Side-chain choices in a minibinder against an Archangium IPT/TIG protein

The target is an IPT/TIG domain-containing protein from an unclassified Archangium, possibly a single domain of it: MLIHLLSDYIKDPKVRKQFSDKPEATLEKYGLPREFVKLLQSGNKDVVVKRITDELNFHAQSSSQKETTQRVLFWGGADITVTSISPDEGKVNTPVDVTISGANFPTDAQVVLQRPGTSIEAKSVKFVSATKLQATVQVAQAGTYDVVVKDPSTGTFGTLVQGFTATANTKKSATQKSKA

The starting binder has 75 residues: DFKAVLLYENYLYIWGVEKDENGKPKLVVLQIPLPDGEIKSGDYEVEFDGVRYRAKLKYDPERNRVRVVVERLPQ

Co-folded model of the target and the binder:
């Protein structure tokens, strides 16, 4: 079982050395697939977390008394990442409904559009999942804004640098006959 | 880089990957004792392989999720 490997790995320098020297053989000793070496050492933590979660939940269901003491907490780091916003542009003084994609979004996430000296909170934020938010944004000044997703409980945040562009309202300057 | 968190038999497990002295990936596993089996927000100091760490936990009971910030403490 994976949990036994983790427990021994914490306590026993011999297990740490065995895993460093012969990782596949060490996993087999614990009844684990050899493929888990790549998952434990990979940079793709979402896939690793999901696979480990599914295996541990299976073992918990097989031991019904342990299901109340085994919970896989899906997210373990403070690495909020913001990868995209769609649409990534809008007009000033106009509310824009956007979808924000990333990772590790908290359920109480705040969304802020930010420039030097200017910080505008989204008018509303809806939590869809740890990787997706829906928000309504409106800014008064034209320019390009960083898109910041913040966890208000911990103060941690992620930033999509210059992710949203606000343009001036064309009703003030109707010069659209210039060739684009 | 500490991502995955597991509650098992009154311990909270946190693991991540750090680089060893040769720049190779090294698995780090932290084990936080929870004497009553309940996750509580706060700071926890733990040790792995002679290195001290501080794990800062924020527990969200509605989602059954914990946020963890881990820092390596000076020796």
């Amino acid at each position: 079982m994976l949990i036994h490997l983790l427990s021994d790995y914490i306590k026993d320098p011999k297990v740490r050395k065995q895993f460093s020297d012969k990782p596949e053989a060490t996993l087999e000793k614990y009844g684990l697939p050899r493929e888990f070496v790549k998952l434990l050492q990979s940079g793709n933590k979402d896939v690793v977390v999901k696979r480990i979660t599914d295996e541990l939940n299976f073992h918990a269901q097989s031991s019904s008394q342990k299901e109340t003491t085994q919970r896989v907490l899906f997210w373990g780091g403070a690495d909020i990442t913001v990868t995209s916003i769609s649409p990534d542009e809008g007009k000033v003084n106009t509310p824009v409904d956007v979808t924000i994609s990333g990772a590790n979004f908290p359920t109480d996430a705040q969304v802020v559009l930010q420039r030097p000296g200017t910080s505008i909170e989204a008018k509303s934020v809806k939590f869809v999942s740890a990787t997706k938010l829906q928000a309504t944004v409106q800014v008064a000044q034209a320019g390009t804004y960083d898109v910041v997703v913040k966890d208000p409980s911990t103060g941690t945040f992620g930033t999509l640098v210059q992710g949203f562009t606000a343009t001036a309202n064309t009703k003030k300057s109707a010069t659209q006959k210039s060739k684009a | 880089d500490f991502k995955a968190v597991l509650l098992y038999e009154n311990y909270l497990y946190i693991w991540g990957v750090e680089k060893d002295e040769n720049g190779k990936p090294k698995l780090v596993v932290l084990q936080i004792p929870l004497p009553d089996g309940e996750i509580k927000s706060g700071d926890y100091e733990v040790e792995f392989d002679g290195v001290r760490y501080r794990a800062k936990l924020k527990y969200d009971p509605e989602r059954n999720r914990v946020r963890v910030v881990v820092e390596r403490l000076p020796q």

The site lies mainly on the target's N-terminal helices, between Ile3 and Leu56, and on a loop from Thr69 to Asp79. It mixes hydrophobic side chains with charged groups and several glycines. All structures and binding effects here come from a prediction model and are plausible estimates, not measurements.

Each design is compared with the parent sequence, meaning the best one so far. Mutations always refer to the binder. At the outset, the model cannot place the binder on the target with confidence.

Lys3→Ala/Leu6→Glu leaves computed binding essentially unchanged. A loop loses a positive charge and the first strand gains a negative one, but the binder still has no reliable placement, so there are no contacts to interpret. The parent sequence stays.

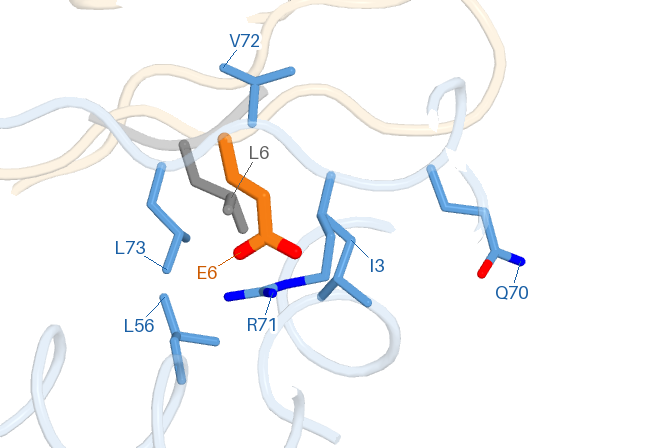
Leu6→Glu with target Ile3, Leu56 and Leu73, showing the old side chain in gray, the new one in orange and target residues in blue. Here and below, any dashes link polar atoms that lie close in one sampled model; only those that persist from model to model count as bonds in the text.

Val5→Arg/Leu27→Val is predicted to weaken binding. It puts a charge on the first strand and shortens a hydrophobic side chain on the third. Losing nonpolar surface may be the cost, but with both poses uncertain this is only a guess. Neither mutation is kept.

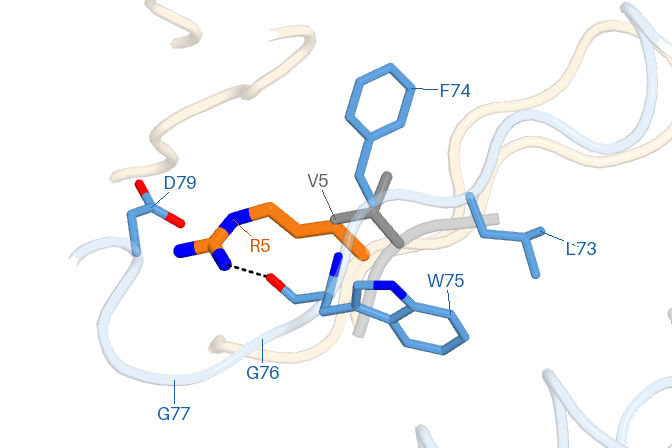
Val5→Arg with target Leu73, Phe74, Trp75 and Asp79.

With Tyr8→Val/Arg67→Asn, computed binding holds about level. Removing a ring from the first strand and a charge from the sixth does not settle the binder anywhere, and the parent sequence stands.

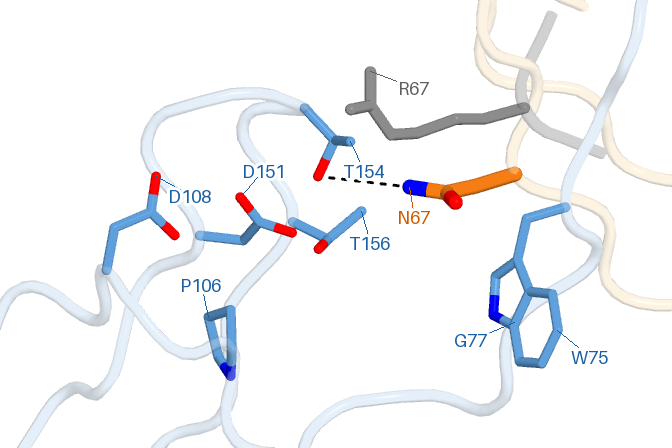
Arg67→Asn with target Trp75, Asp108 and Asp151.

Asn64→Glu/Arg67→Lys also makes little predicted difference and is set aside. Both mutations exchange polar side chains on the sixth strand, and the pose remains unresolved.

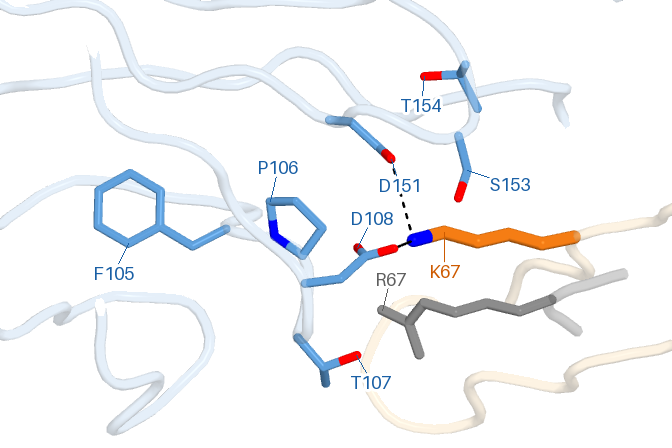
Arg67→Lys with target Phe105, Asp108 and Asp151.

Leu6→Phe/Leu27→Phe is predicted to strengthen binding greatly, and a well-defined complex appears. On the first strand, Phe6 nestles against target Ile3, Leu6, Ile52 and Leu73. On the third, Phe27 meets target Leu6, Tyr9, Phe19 and Leu40, and makes a backbone hydrogen bond to Tyr9. Phenylalanine is larger and more rigid than leucine, so the rings plausibly fill this hydrophobic surface better. Because they arrive together, we cannot divide the credit. This becomes the parent sequence.

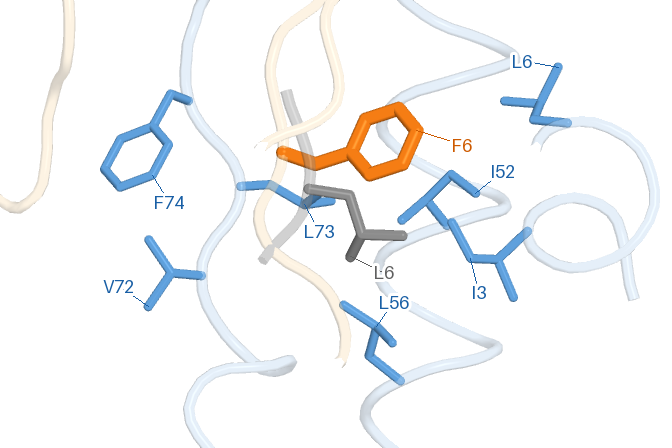
Leu6→Phe with target Ile3, Leu6, Ile52 and Leu73.

Lys3→Tyr sends computed binding sharply down and is dropped. In its loop, the lysine only grazes target Gly43, Lys45 and Gly76, whereas the tyrosine rests on Lys45. Binder Trp15 trades target Asn44 for Leu40, and binder Val29 reaches target Tyr9, but binder Phe48 loses target Ile10. The ring may gain its local contact by shifting the rest of the interface.

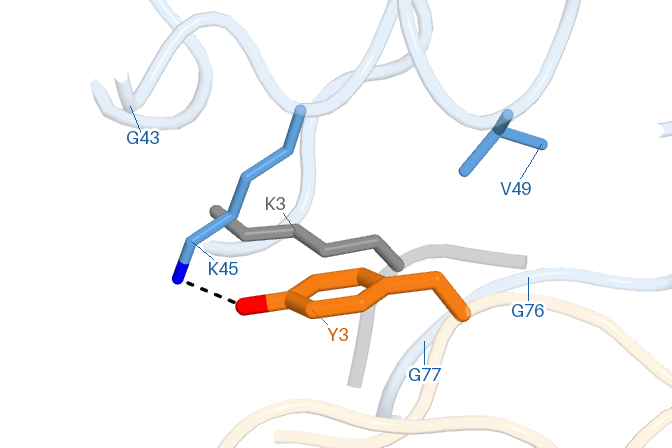
Lys3→Tyr with target Gly43, Lys45 and Gly76.

Computed binding goes up with Glu9→Trp, which is carried forward. Neither side chain at this loop position holds a steady contact with the target, so the effect seems indirect. Binder Phe6 gains target Val48, while binder Tyr8 and Tyr13 form hydrogen bonds to target His59 and Ser7, respectively. Meanwhile binder Trp15 loses target Leu6, and binder Val66 loses target Phe74. The contacts do not reveal how the tryptophan causes this adjustment.

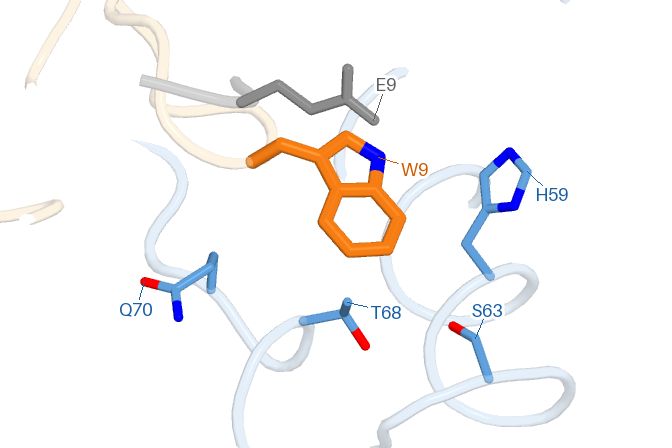
Glu9→Trp with target His59, Ser63, Thr68 and Gln70.

Gln31→Arg/Val69→Glu is predicted to weaken binding, so the parent sequence is retained. Position 31, on the third strand, lies against target Ile10 before and after, and position 69, on the sixth, stays out of steady contact. The hydrogen bond from binder Tyr8 to target His59 disappears. A charge beside an isoleucine could be unfavorable, but either mutation might be responsible.

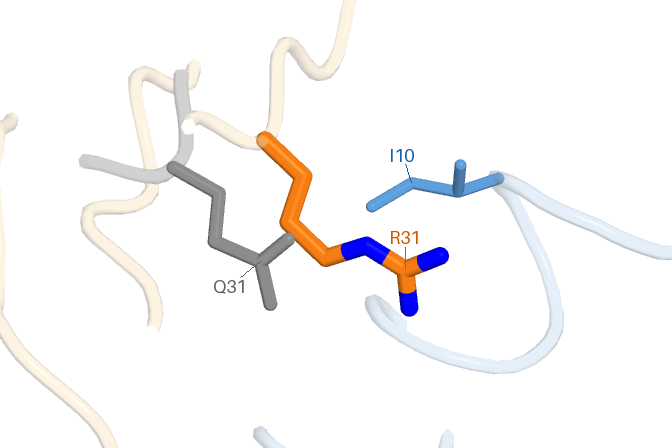
Gln31→Arg with target Ile10.

Lys3→Tyr, now in the Trp9 background, makes computed binding fall steeply and is discarded. The lysine lies against target Gly43, and the tyrosine moves to Lys45. Binder Trp15 recovers target Leu6, but binder Phe6, Tyr8 and Tyr13 lose target Val48, His59 and Ile3, respectively. Again the disturbance seems to spread beyond the loop.

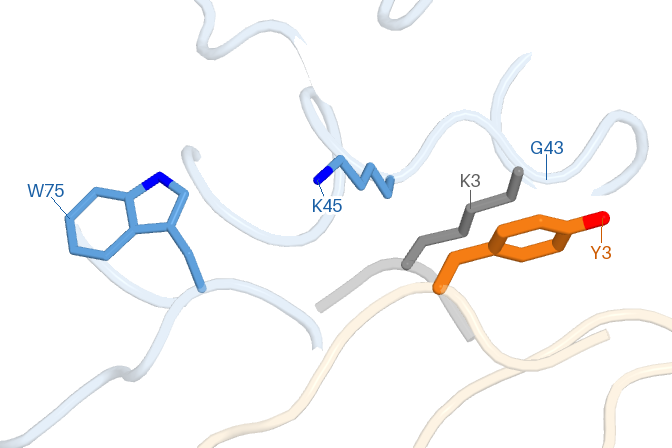
Lys3→Tyr with target Gly43, Lys45 and Trp75.

Lys3→Tyr/Lys56→Arg is predicted to weaken binding greatly and is not kept. Tyr3 gives up the lysine's contact with target Gly43 and forms a main-chain hydrogen bond with Gly76. Binder Phe6 loses target Val48, and binder Tyr13 loses target Ile3 and Ser7. Position 56, on the fifth strand, has no lasting target contact either way. The tyrosine is the likely cause, since it produces a similar drop alone.

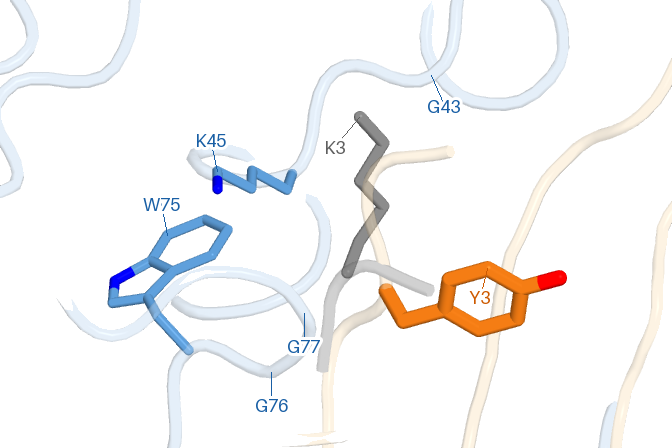
Lys3→Tyr with target Gly43, Lys45 and Gly76.

With Val68→Pro, computed binding goes down. The valine on the sixth strand has no steady partner, while the proline touches target Trp75. Binder Val5 gains target Leu73, and binder Leu7 gains target Thr69 and a main-chain hydrogen bond with Arg71. However, binder Phe6 loses target Val48 and binder Tyr8 loses target His59. Proline lacks a backbone NH and often distorts strands, which may outweigh the new contacts. Valine stays.

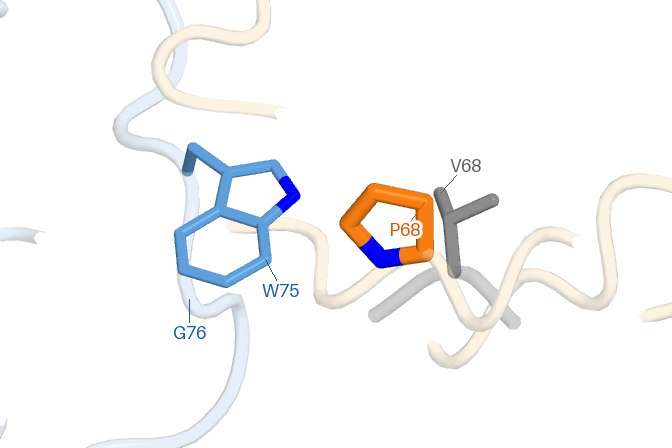
Val68→Pro with target Trp75 and Gly76.

Phe2→Tyr/Leu12→Ala lowers computed binding and is left behind. Neither the loop position nor the second-strand position steadily touches the target, before or after. Even so, binder Phe6 loses target Val48 and binder Tyr13 loses target Ile3 and Ser7, although binder Trp15 gains target Leu6. Shortening residue 12 might loosen the strand carrying Tyr13, but the pair cannot be separated.

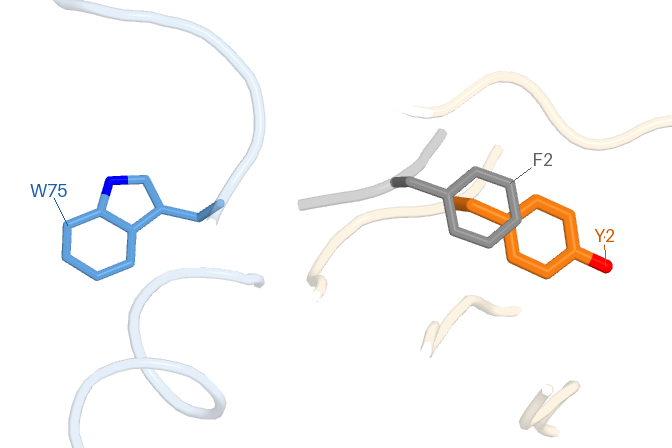
Phe2→Tyr with target Trp75.

Val17→Thr is predicted to weaken binding severely, and the pose becomes uncertain. The valine, on the second strand, sits against target Gly43. Threonine has almost the same shape but replaces a methyl with a hydroxyl. Burying that polar group without a partner is probably costly, so the valine remains.

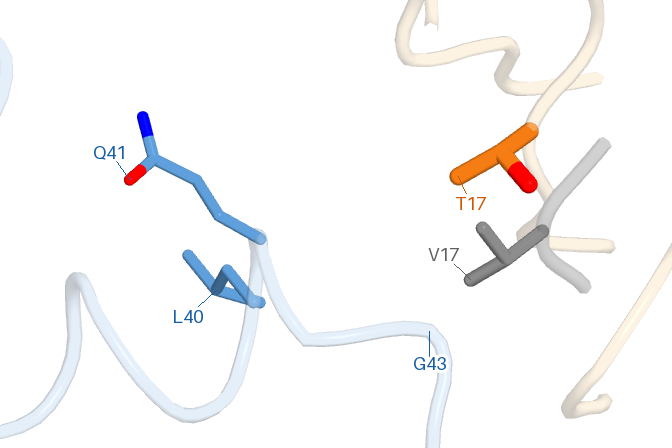
Val17→Thr with target Leu40, Gln41 and Gly43.

Leu7→Asp brings a large fall in computed binding and is rejected. The leucine only brushes target Leu56 and Arg71, yet with aspartate the model no longer places the binder reliably. Such light contacts hardly explain the result. Aspartate is poorly suited to strands and may unsettle the segment carrying binder Phe6.

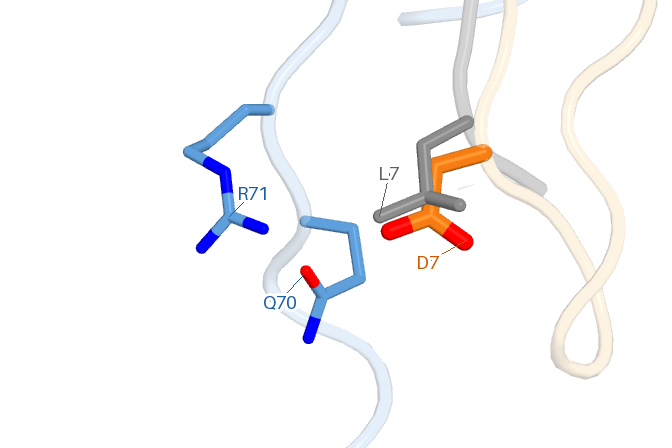
Leu7→Asp with target Gln70 and Arg71, with the variant laid onto the earlier design's pose.

Phe2→Glu/Val69→Glu is predicted to strengthen binding and becomes the parent sequence. Phe2 has no steady partner, whereas Glu2 lies against target Lys45. Their opposite charges suit each other, though no salt bridge is seen. Binder Ala4 gains target Lys45 and Val48, and binder Trp15 regains target Leu6. Binder Lys3 leaves target Gly43, and the hydrogen bonds to target His59 and Ser7 go, so those bonds appear dispensable. Glu69 remains out of steady contact. This points toward Glu2, but no design tests it alone.

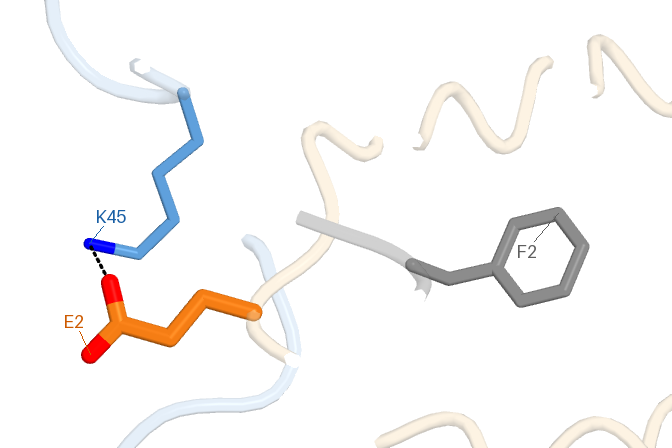
Phe2→Glu with target Lys45, with the old binder laid onto the new pose.

For Lys3→Tyr/Leu7→Arg, computed binding goes down, and the parent sequence stays. Tyr3 skims target Lys45 and loses the lysine's faint contact with Gly76. Arg7 rests on target Leu73 as the leucine does, perhaps through the nonpolar part of its long side chain. Binder Trp9 reaches target Thr68 and binder Val29 reaches target Tyr9, so the contacts give no clear reason for the decline. Given the tyrosine's earlier effects, we cannot blame the arginine.

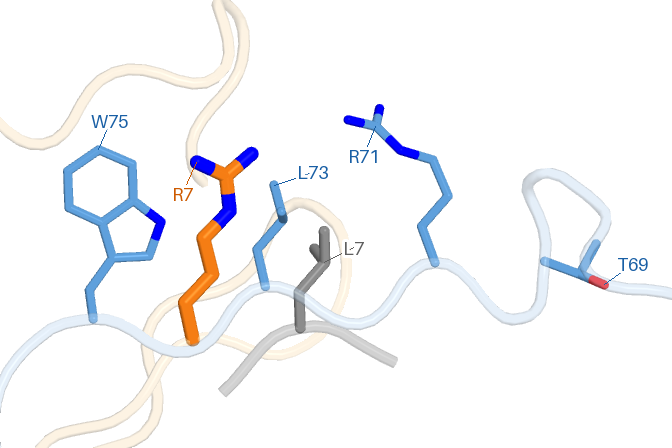
Leu7→Arg with target Thr69, Arg71, Leu73 and Trp75.

Val17→Arg is predicted to weaken binding drastically and is dropped. The valine's contact with target Gly43 gives way to a complex with no dependable pose. Glycine has no side chain, so a partner can approach its backbone closely. Taken with the threonine result, this suggests a snug spot that needs a compact, nonpolar group.

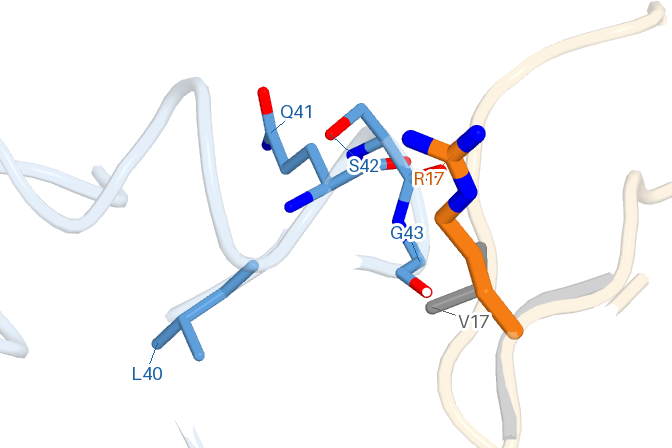
Val17→Arg with target Leu40, Gln41, Ser42 and Gly43, with the variant laid onto the earlier design's pose.

Lys3→Tyr/Val68→Pro reduces computed binding and is not adopted. Tyr3 lightly touches target Lys45 and Trp75, in place of the lysine's Lys45 and Gly76, and Pro68 comes just within reach of Gly76. Binder Val17, Val29 and Val66 gain contacts with target Gln41, Tyr9 and Gly76, respectively. These gains do not explain the outcome, but each mutation is also unfavorable alone in an earlier parent sequence.

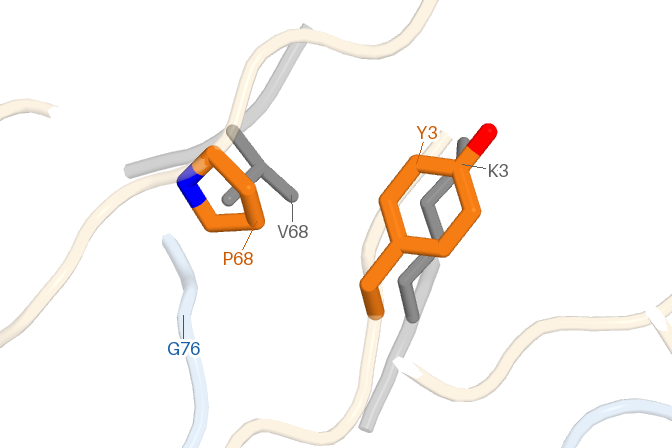
Lys3→Tyr/Val68→Pro with target Gly76.

The best design overall carries Phe2→Glu/Leu6→Phe/Glu9→Trp/Leu27→Phe/Val69→Glu. It has a confidently modelled interface and is predicted to bind far more strongly than the starting binder.

Its sequence is: DEKAVFLYWNYLYIWGVEKDENGKPKFVVLQIPLPDGEIKSGDYEVEFDGVRYRAKLKYDPERNRVRVEVERLPQ

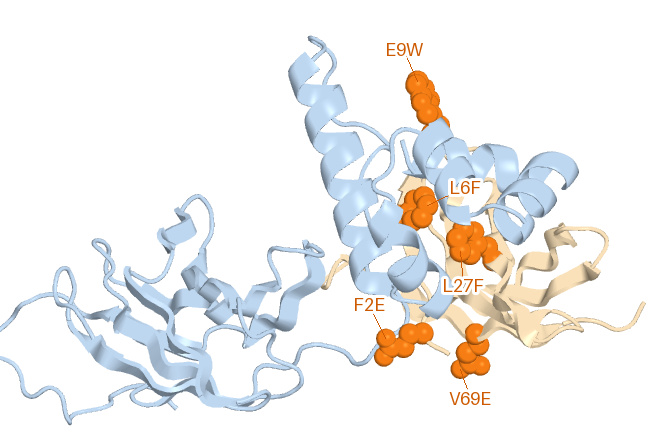
The whole final complex, with the target in pale blue, the binder in pale orange and the side chains that differ from the start as orange spheres.

The predictions favor a binder that covers the hydrophobic face of the target's helices with aromatic rings. Phenylalanines at binder positions 6 and 27, tested as a pair, share target Leu6 and extend toward Ile3 and Ile52 on one side and Tyr9, Phe19 and Leu40 on the other. Binder Tyr8, Tyr13, Trp15 and Phe48 broaden that cover. Position 17 favors a small nonpolar side chain against target Gly43, and position 7 suits leucine against target Leu73.

Around this core, the predictions favor complementary charges. Binder Glu2 lies by target Lys45, and binder Asp49 and Arg67 form salt bridges with target Arg16 and Asp79, though none of these pairings is tested in isolation. Tryptophan is preferred to glutamate at binder position 9, apparently for indirect reasons. The predictions argue against tyrosine at binder position 3, aspartate at 7, polar or charged side chains at 17 and proline at 68, even when such a mutation adds a contact of its own.